# Shaping a minibinder against a VapC family toxin

The target is a type II toxin-antitoxin system VapC family toxin from a Salinisphaera species: MRYMLDTDTSSYIIRKAPVSVVQRLERTASSGHEIVVSVITYAELMQGVVAQGREPERVQRLQAFLAPLHAVLSWDRYAADAWAQVYTALKEAGTPIGSQDTMIAAHALSAGAVVVTNNVKHFCRVEGLRVENWVDPVS

The starting design is a 66-residue minibinder: DDEEDSNEYIFYFMKRFMMARAKYKAKKNGTSEEKREEIEKMIEKYFKDYDPDDFDEIFKFFKKFL

Structure prediction before any mutation:
Amino acid sequence: MRYMLDTDTSSYIIRKAPVSVVQRLERTASSGHEIVVSVITYAELMQGVVAQGREPERVQRLQAFLAPLHAVLSWDRYAADAWAQVYTALKEAGTPIGSQDTMIAAHALSAGAVVVTNNVKHFCRVEGLRVENWVDPVS
Amino acid sequence: DDEEDSNEYIFYFMKRFMMARAKYKAKKNGTSEEKREEIEKMIEKYFKDYDPDDFDEIFKFFKKFL
Repeated sequence: MRYMLDTDTSSYIIRKAPVSVVQRLERTASSGHEIVVSVITYAELMQGVVAQGREPERVQRLQAFLAPLHAVLSWDRYAADAWAQVYTALKEAGTPIGSQDTMIAAHALSAGAVVVTNNVKHFCRVEGLRVENWVDPVS
Repeated sequence: DDEEDSNEYIFYFMKRFMMARAKYKAKKNGTSEEKREEIEKMIEKYFKDYDPDDFDEIFKFFKKFL
């Protein structure tokens, strides 16, 4: 199974992830599943680093987050094809989500990935997309 | 204080995730359980003495298991 972390989840991990999120990532990797991010998420995270003046510690934290991931996936023609369908369906339904979130969702669809996000309500608007939330505690 | 806490959590994340990937790769390759335990101890040692300026060295070490 391939899991694509969205930007907010990735940012949460970089700043201060709960132990339960780290343990779930560990169990997922130990089971042979892939943990990836879209290049769109990379761009958003790097934009935040650039906006803060490219401080060495911020660059290092981003690198430490990316290094163990299985891949930073390029946004290719297949992601673009999926995006055209996702964008159109959301617009026709009157249920838009953010521009970057739409690109991430389409990327996950084209890459056969489950989106891991704390913004479940937005990503669940995308038909056919599998969505999980690893941040919120489950009783 | 908060930035130091964030660095501790991201390096904790990196350690745990790299460890999980290295252990899975070794198991998939048929590496003995004893050898896998040696690999774990080597990884733990690197992160005990972790120097942020040595991140590339730590990643090069892990890359042979990933």

The site is mostly helical. Its nonpolar center includes target Ile13, Ile14, Leu25, Ala64, Phe65 and Pro68, bordered by polar residues such as Glu26, Arg58, Gln60, Arg61 and His70. Binder helix 1 lies across this surface, while helix 3 meets the edge around target Ala67.

All structures and binding outcomes here come from computation, with no experimental measurement. Each candidate is made from, and compared with, the best design so far, called the parent, which changes only where stated.

## 1. D5E+F55H

Q: What happens with D5E+F55H, in helices 1 and 3?

A: Predicted binding is unchanged. Binder position 5 hardly engages the target in either form. Binder His55 meets target Gln60 instead of Gln63, Ala64 and Ala67, suggesting that phenylalanine is dispensable here.

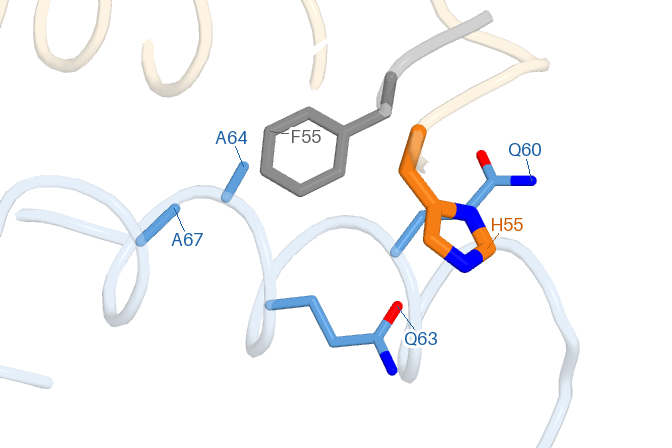
F55H, with the old side chain gray, the new one orange, and target Gln60, Gln63, Ala64 and Ala67 blue. In every panel, a dashed line is a polar contact in that particular model; some don't hold up in repeat predictions, and the text doesn't count them.

## 2. F13I+F17V

Q: How does F13I+F17V, removing two rings from helix 1, fare?

A: It scores about level with the parent. Binder position 13 trades target Ile13, Leu25, Phe65 and Pro68 for Val22, while binder Val17 reaches only target Leu25 and Pro68. The pose shifts, and new contacts, including binder Met14 against target Phe65, may compensate.

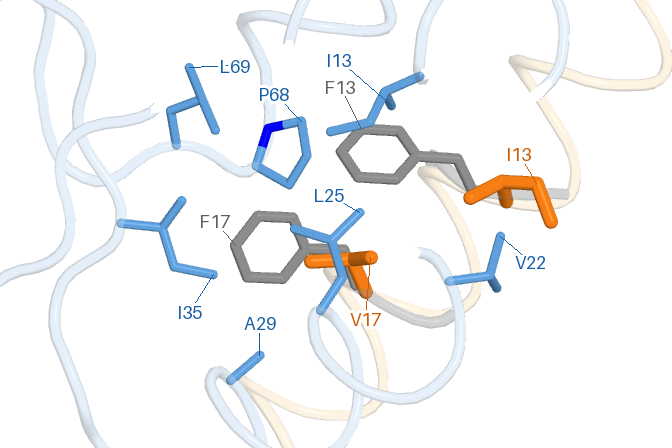
F13I+F17V beside target Ile13, Val22, Leu25 and Pro68.

## 3. Y24S

Q: What does Y24S do at the rim of the site?

A: It is predicted to be harmless. Binder Tyr24 lies along target Ser30, Ser31 and Gly32. Serine keeps the Ser30 contact and hydrogen-bonds to the backbone of target Ala29, perhaps offsetting the lost ring.

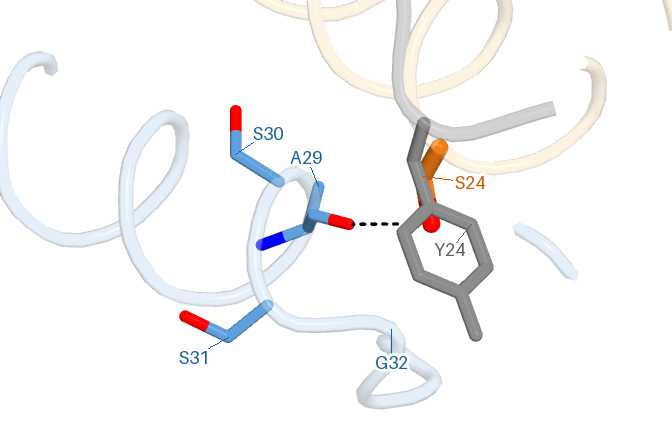
Y24S with target Ala29 through Gly32.

## 4. E3D+I10L

Q: What follows from E3D+I10L in helix 1?

A: Predicted binding stays about the same. Binder Leu10 keeps target Arg61, Ala64 and Phe65 but misses Ile14. The shorter binder Asp3 loses a salt bridge to target Arg58 but also escapes the like charges of Glu55 and Glu57, effects that may cancel.

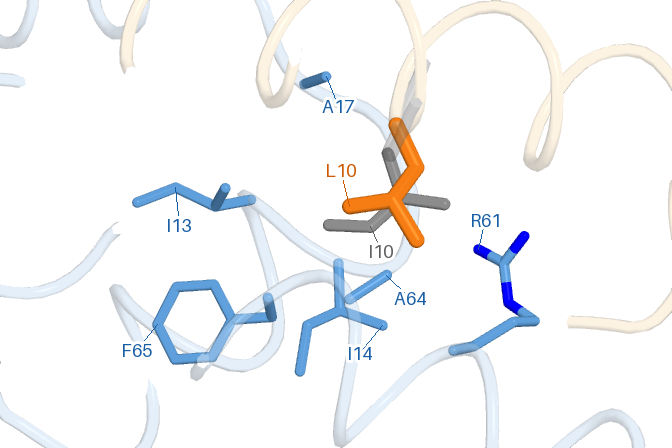
I10L among target Ile14, Arg61, Ala64 and Phe65.

## 5. Y9M+F17H

Q: How does Y9M+F17H compare with the parent?

A: It scores below the parent, and the binder cannot be placed reliably. In the parent, Tyr9 touches target Lys16, and Phe17 covers a largely nonpolar patch including target Ala29, Ile35, Pro68 and Leu69. Polar histidine may suit that patch poorly, though neither mutation is tested alone.

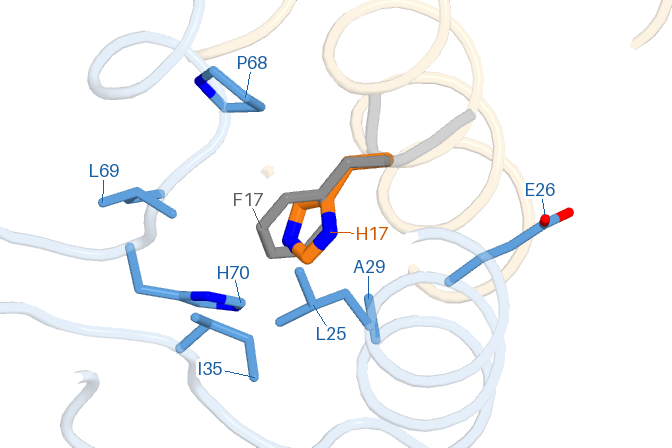
F17H near target Ala29, Ile35, Pro68 and Leu69.

## 6. F13T+F55G

Q: What comes of F13T+F55G, taking a ring from each contacting helix?

A: The pair is computed to be neutral. Binder Thr13 touches only target Val22, and binder Gly55 just grazes target Gln63. Other residues may fill in: binder Met14 reaches target Phe65, while binder Tyr50 and Pro52 settle against target Gln60.

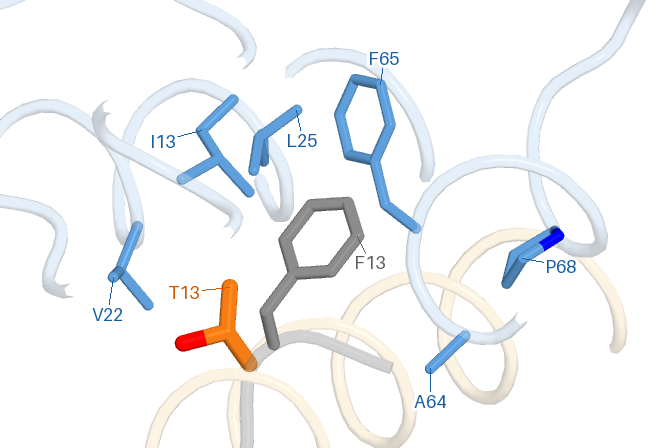
F13T with target Ile13, Val22, Leu25 and Phe65.

## 7. Y24E

Q: What is the effect of adding a charge through Y24E?

A: Predicted binding is unchanged. Binder Glu24 still rests against target Ser30 and Gly32, losing Ser31. With serine also tolerated, this rim position appears undemanding.

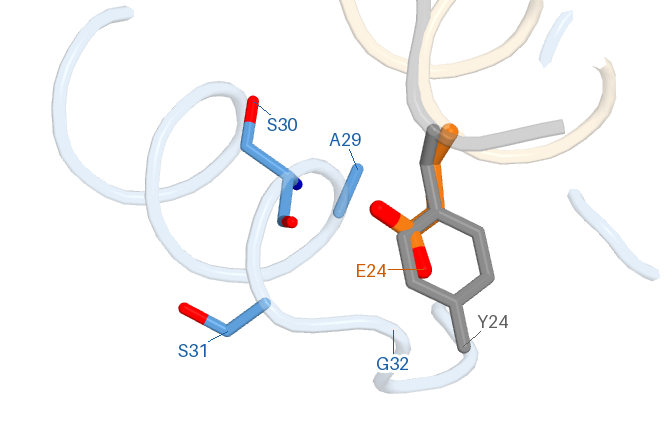
Y24E alongside target Ser30, Ser31 and Gly32.

## 8. M18F

Q: What does M18F, adding a ring to helix 1, bring?

A: It is predicted to be harmless, with no gain. Binder Met18 contacts target Ala67 and Pro68, whereas phenylalanine only skims Pro68. New helix 3 contacts with target Gln63 and Ala67 may balance this.

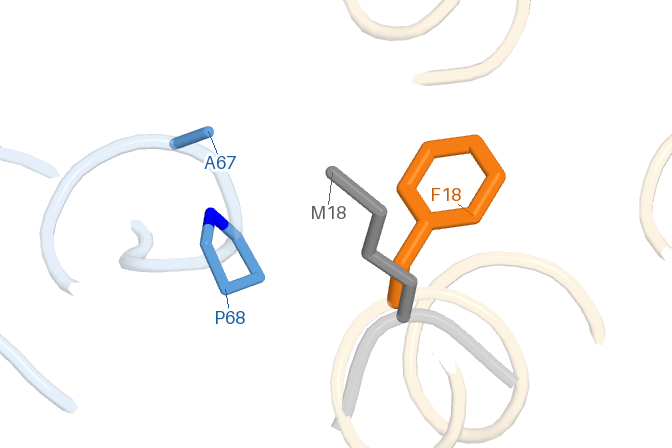
M18F next to target Ala67 and Pro68.

## 9. Y9G+F59I

Q: How does Y9G+F59I, shrinking side chains in helices 1 and 3, turn out?

A: It is predicted to bind more tightly and becomes the parent. Binder position 9 gives up target Lys16 and just brushes Ala17, while binder Ile59 keeps target Ala67. Binder Glu3 no longer sits close to target Glu55 and Glu57, possibly easing repulsion, but the contacts single out neither mutation.

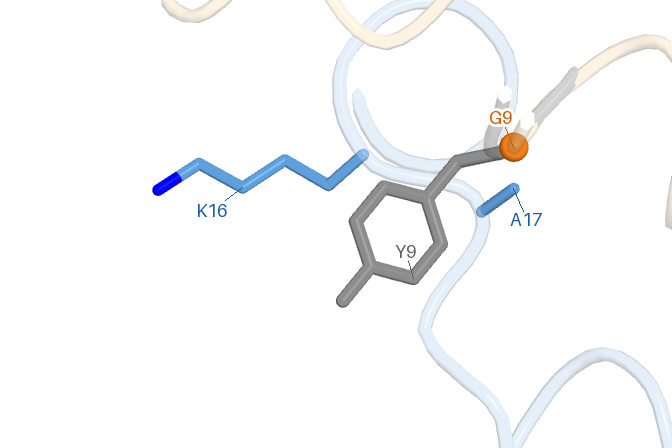
Y9G near target Lys16 and Ala17.

## 10. I10R+M14Q

Q: What happens when I10R+M14Q makes helix 1 more polar?

A: Predicted binding is greatly reduced, and no dependable binding arrangement emerges. The parent's Ile10 nestles among target Ile13, Ile14, Arg61, Ala64 and Phe65, and its Met14 covers target Ala64. Burying polar groups there is probably costly, especially a positive charge beside target Arg61, although each mutation's share is unknown.

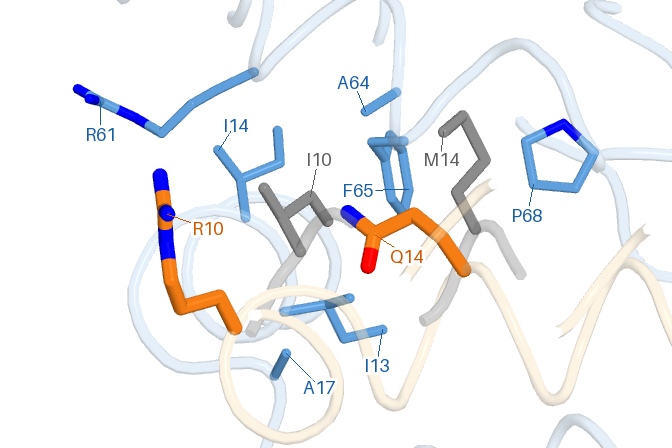
I10R+M14Q laid onto the parent's pose, with target Ile14, Arg61, Ala64 and Phe65.

## 11. R16F

Q: What does R16F, exchanging a charge for a ring, do?

A: It is computed to be unfavorable. Binder Arg16 lies against target Val22 and forms a salt bridge with target Glu26. Phenylalanine scarcely reaches either and cannot pair with the acid, which likely explains the loss.

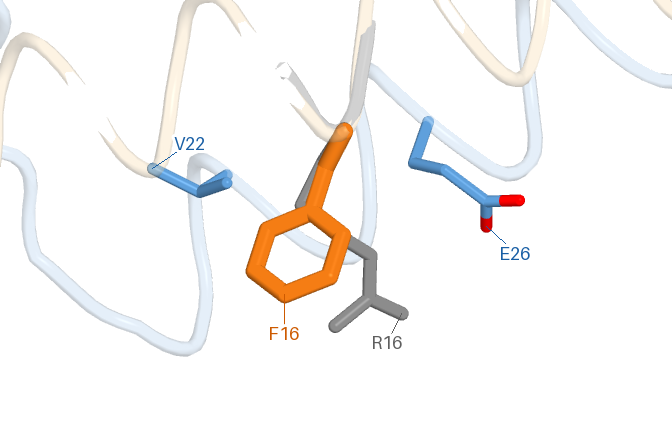
R16F opposite target Val22 and Glu26.

## 12. F55Y

Q: How does F55Y, adding a hydroxyl in helix 3, fare?

A: It is predicted to be harmful. The ring keeps target Ala64 but leaves Gln63 and Ala67 for Gln60, and binder Ile10 loses target Ile13. Histidine and glycine are tolerated here in paired mutations of the earlier parent, so accommodating tyrosine's bulk may matter more than the ring's lost contacts.

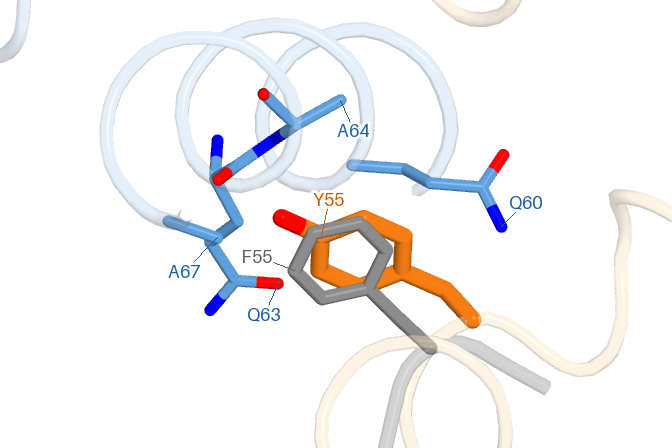
F55Y with target Gln60, Gln63, Ala64 and Ala67.

## 13. F17L

Q: What results from F17L in helix 1?

A: Predicted binding is improved, and the mutation is carried forward. Binder Leu17 retains target Leu25, Ile35 and Pro68 while releasing Ala29 and Leu69. Binder Met14 gains target Pro68, and binder Asn7 gains target Glu57. Leucine may let the helix settle while keeping enough nonpolar coverage.

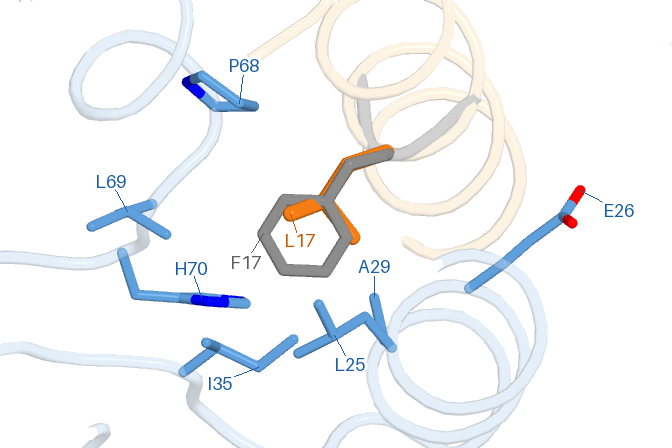
F17L among target Leu25, Ala29, Ile35 and Pro68.

## 14. S6M+F62V

Q: Where does S6M+F62V stand against the parent?

A: It scores above the parent and replaces it. Binder Ser6 has no lasting contact, whereas methionine lies against target Arg15 and Arg61. In binder helix 3, Val62 sits against target Ala67 and Pro68, which phenylalanine only grazes. Binder Asp56 also gains a hydrogen bond to target Gln60. Either mutation, or both, could be responsible.

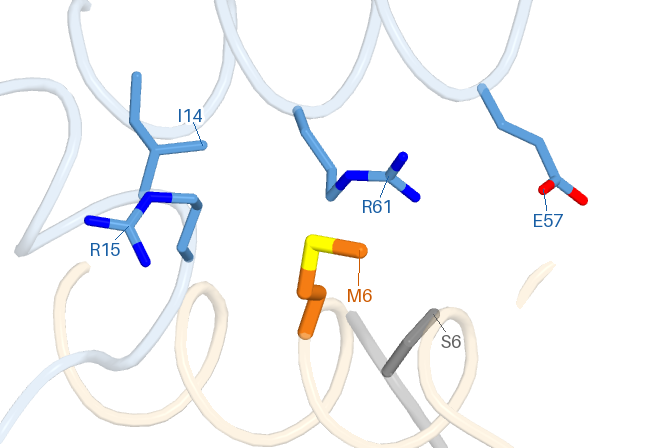
S6M beside target Arg15 and Arg61.

## 15. E3D

Q: What does E3D do on its own?

A: It is computed to be neutral, so Glu3 stays. That binder glutamate now pairs with target Arg58 and Arg61 but is again near Glu55 and Glu57. Aspartate keeps only target Arg61 and Glu57 as neighbors, apparently shedding attraction and repulsion together.

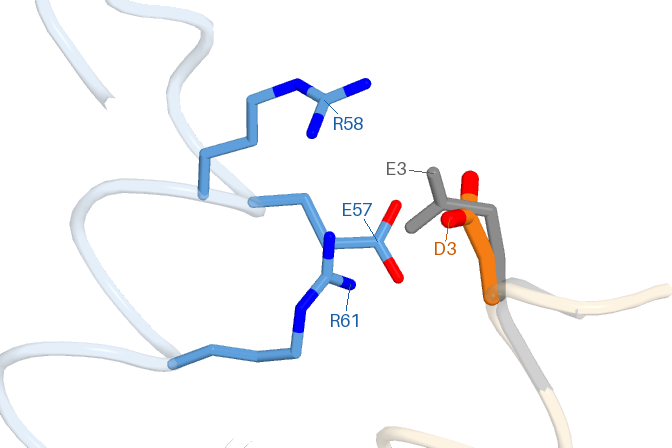
E3D with target Glu57, Arg58 and Arg61.

## 16. V62I

Q: What comes of V62I, adding one carbon in helix 3?

A: It is predicted to be helpful and joins the parent. Binder Ile62 touches target Ala67 and Pro68 just as valine does, while binder Leu66 loses target Pro68. Isoleucine may fill the space more snugly, but the contacts alone do not explain the gain.

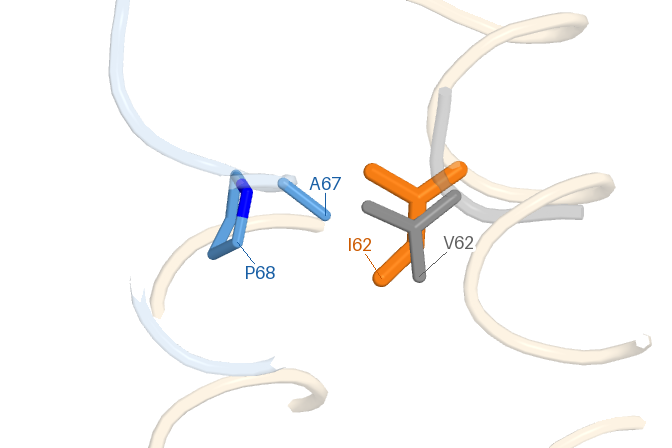
V62I next to target Ala67 and Pro68.

## 17. I10V+F13T

Q: How does I10V+F13T, trimming two helix 1 side chains, perform?

A: It is predicted to bind far more weakly. Binder Thr13 keeps target Val22 but loses Ile13, Leu25, Phe65 and Pro68. The pose shifts: binder Val10 keeps target Phe65 and trades Ala64 for Ile13, Ile14 and Arg61, while binder Asn7 loses its hydrogen bond to target Arg61. Since F13T is tolerated in candidate 6, the cause may be I10V, the combination or the changed parent.

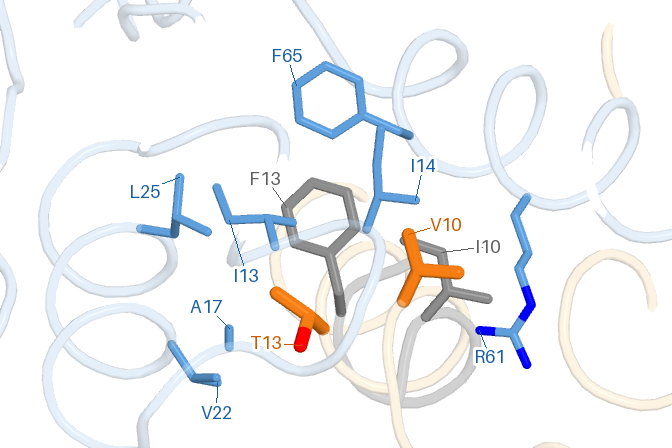
I10V+F13T among target Ile13, Ile14, Val22, Leu25 and Phe65.

## The final design and what the target wants

The best design is candidate 16, which carries S6M+Y9G+F17L+F59I+F62I and scores far above the start: DDEEDMNEGIFYFMKRLMMARAKYKAKKNGTSEEKREEIEKMIEKYFKDYDPDDFDEIIKFIKKFL

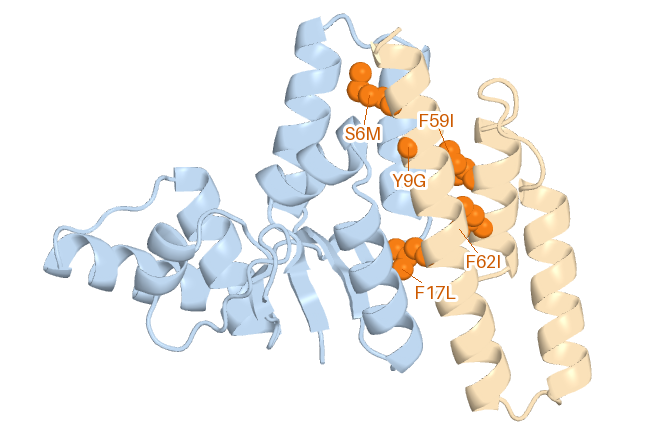
The final complex, with the target pale blue, the binder pale orange and side chains that differ from the start as orange spheres.

The predictions favor a nonpolar stripe on helix 1, with binder Ile10, Phe13, Met14 and Leu17 covering the surface around target Leu25, Ala64, Phe65 and Pro68. Size alone is no guide: leucine is favored over phenylalanine at binder position 17, but isoleucine over valine at 62. On binder helix 3, Ile59 and Ile62 supply branched aliphatic cover around target Ala67.

At the border, the predictions favor binder Arg16 paired with target Glu26. The final model also places binder Glu3, Met6 and Asn7 around target Arg61, with hydrogen bonds from binder Arg21 to target His70 and from binder Asp56 to target Gln60. Binder positions 3, 5, 18 and 24 tolerate the substitutions tried.

The predictions argue against phenylalanine at binder position 16 and tyrosine at 55. Less certainly, because the evidence comes from paired mutations, they discourage histidine at 17, polar residues at 10 and 14, and shrinking 10 and 13 together.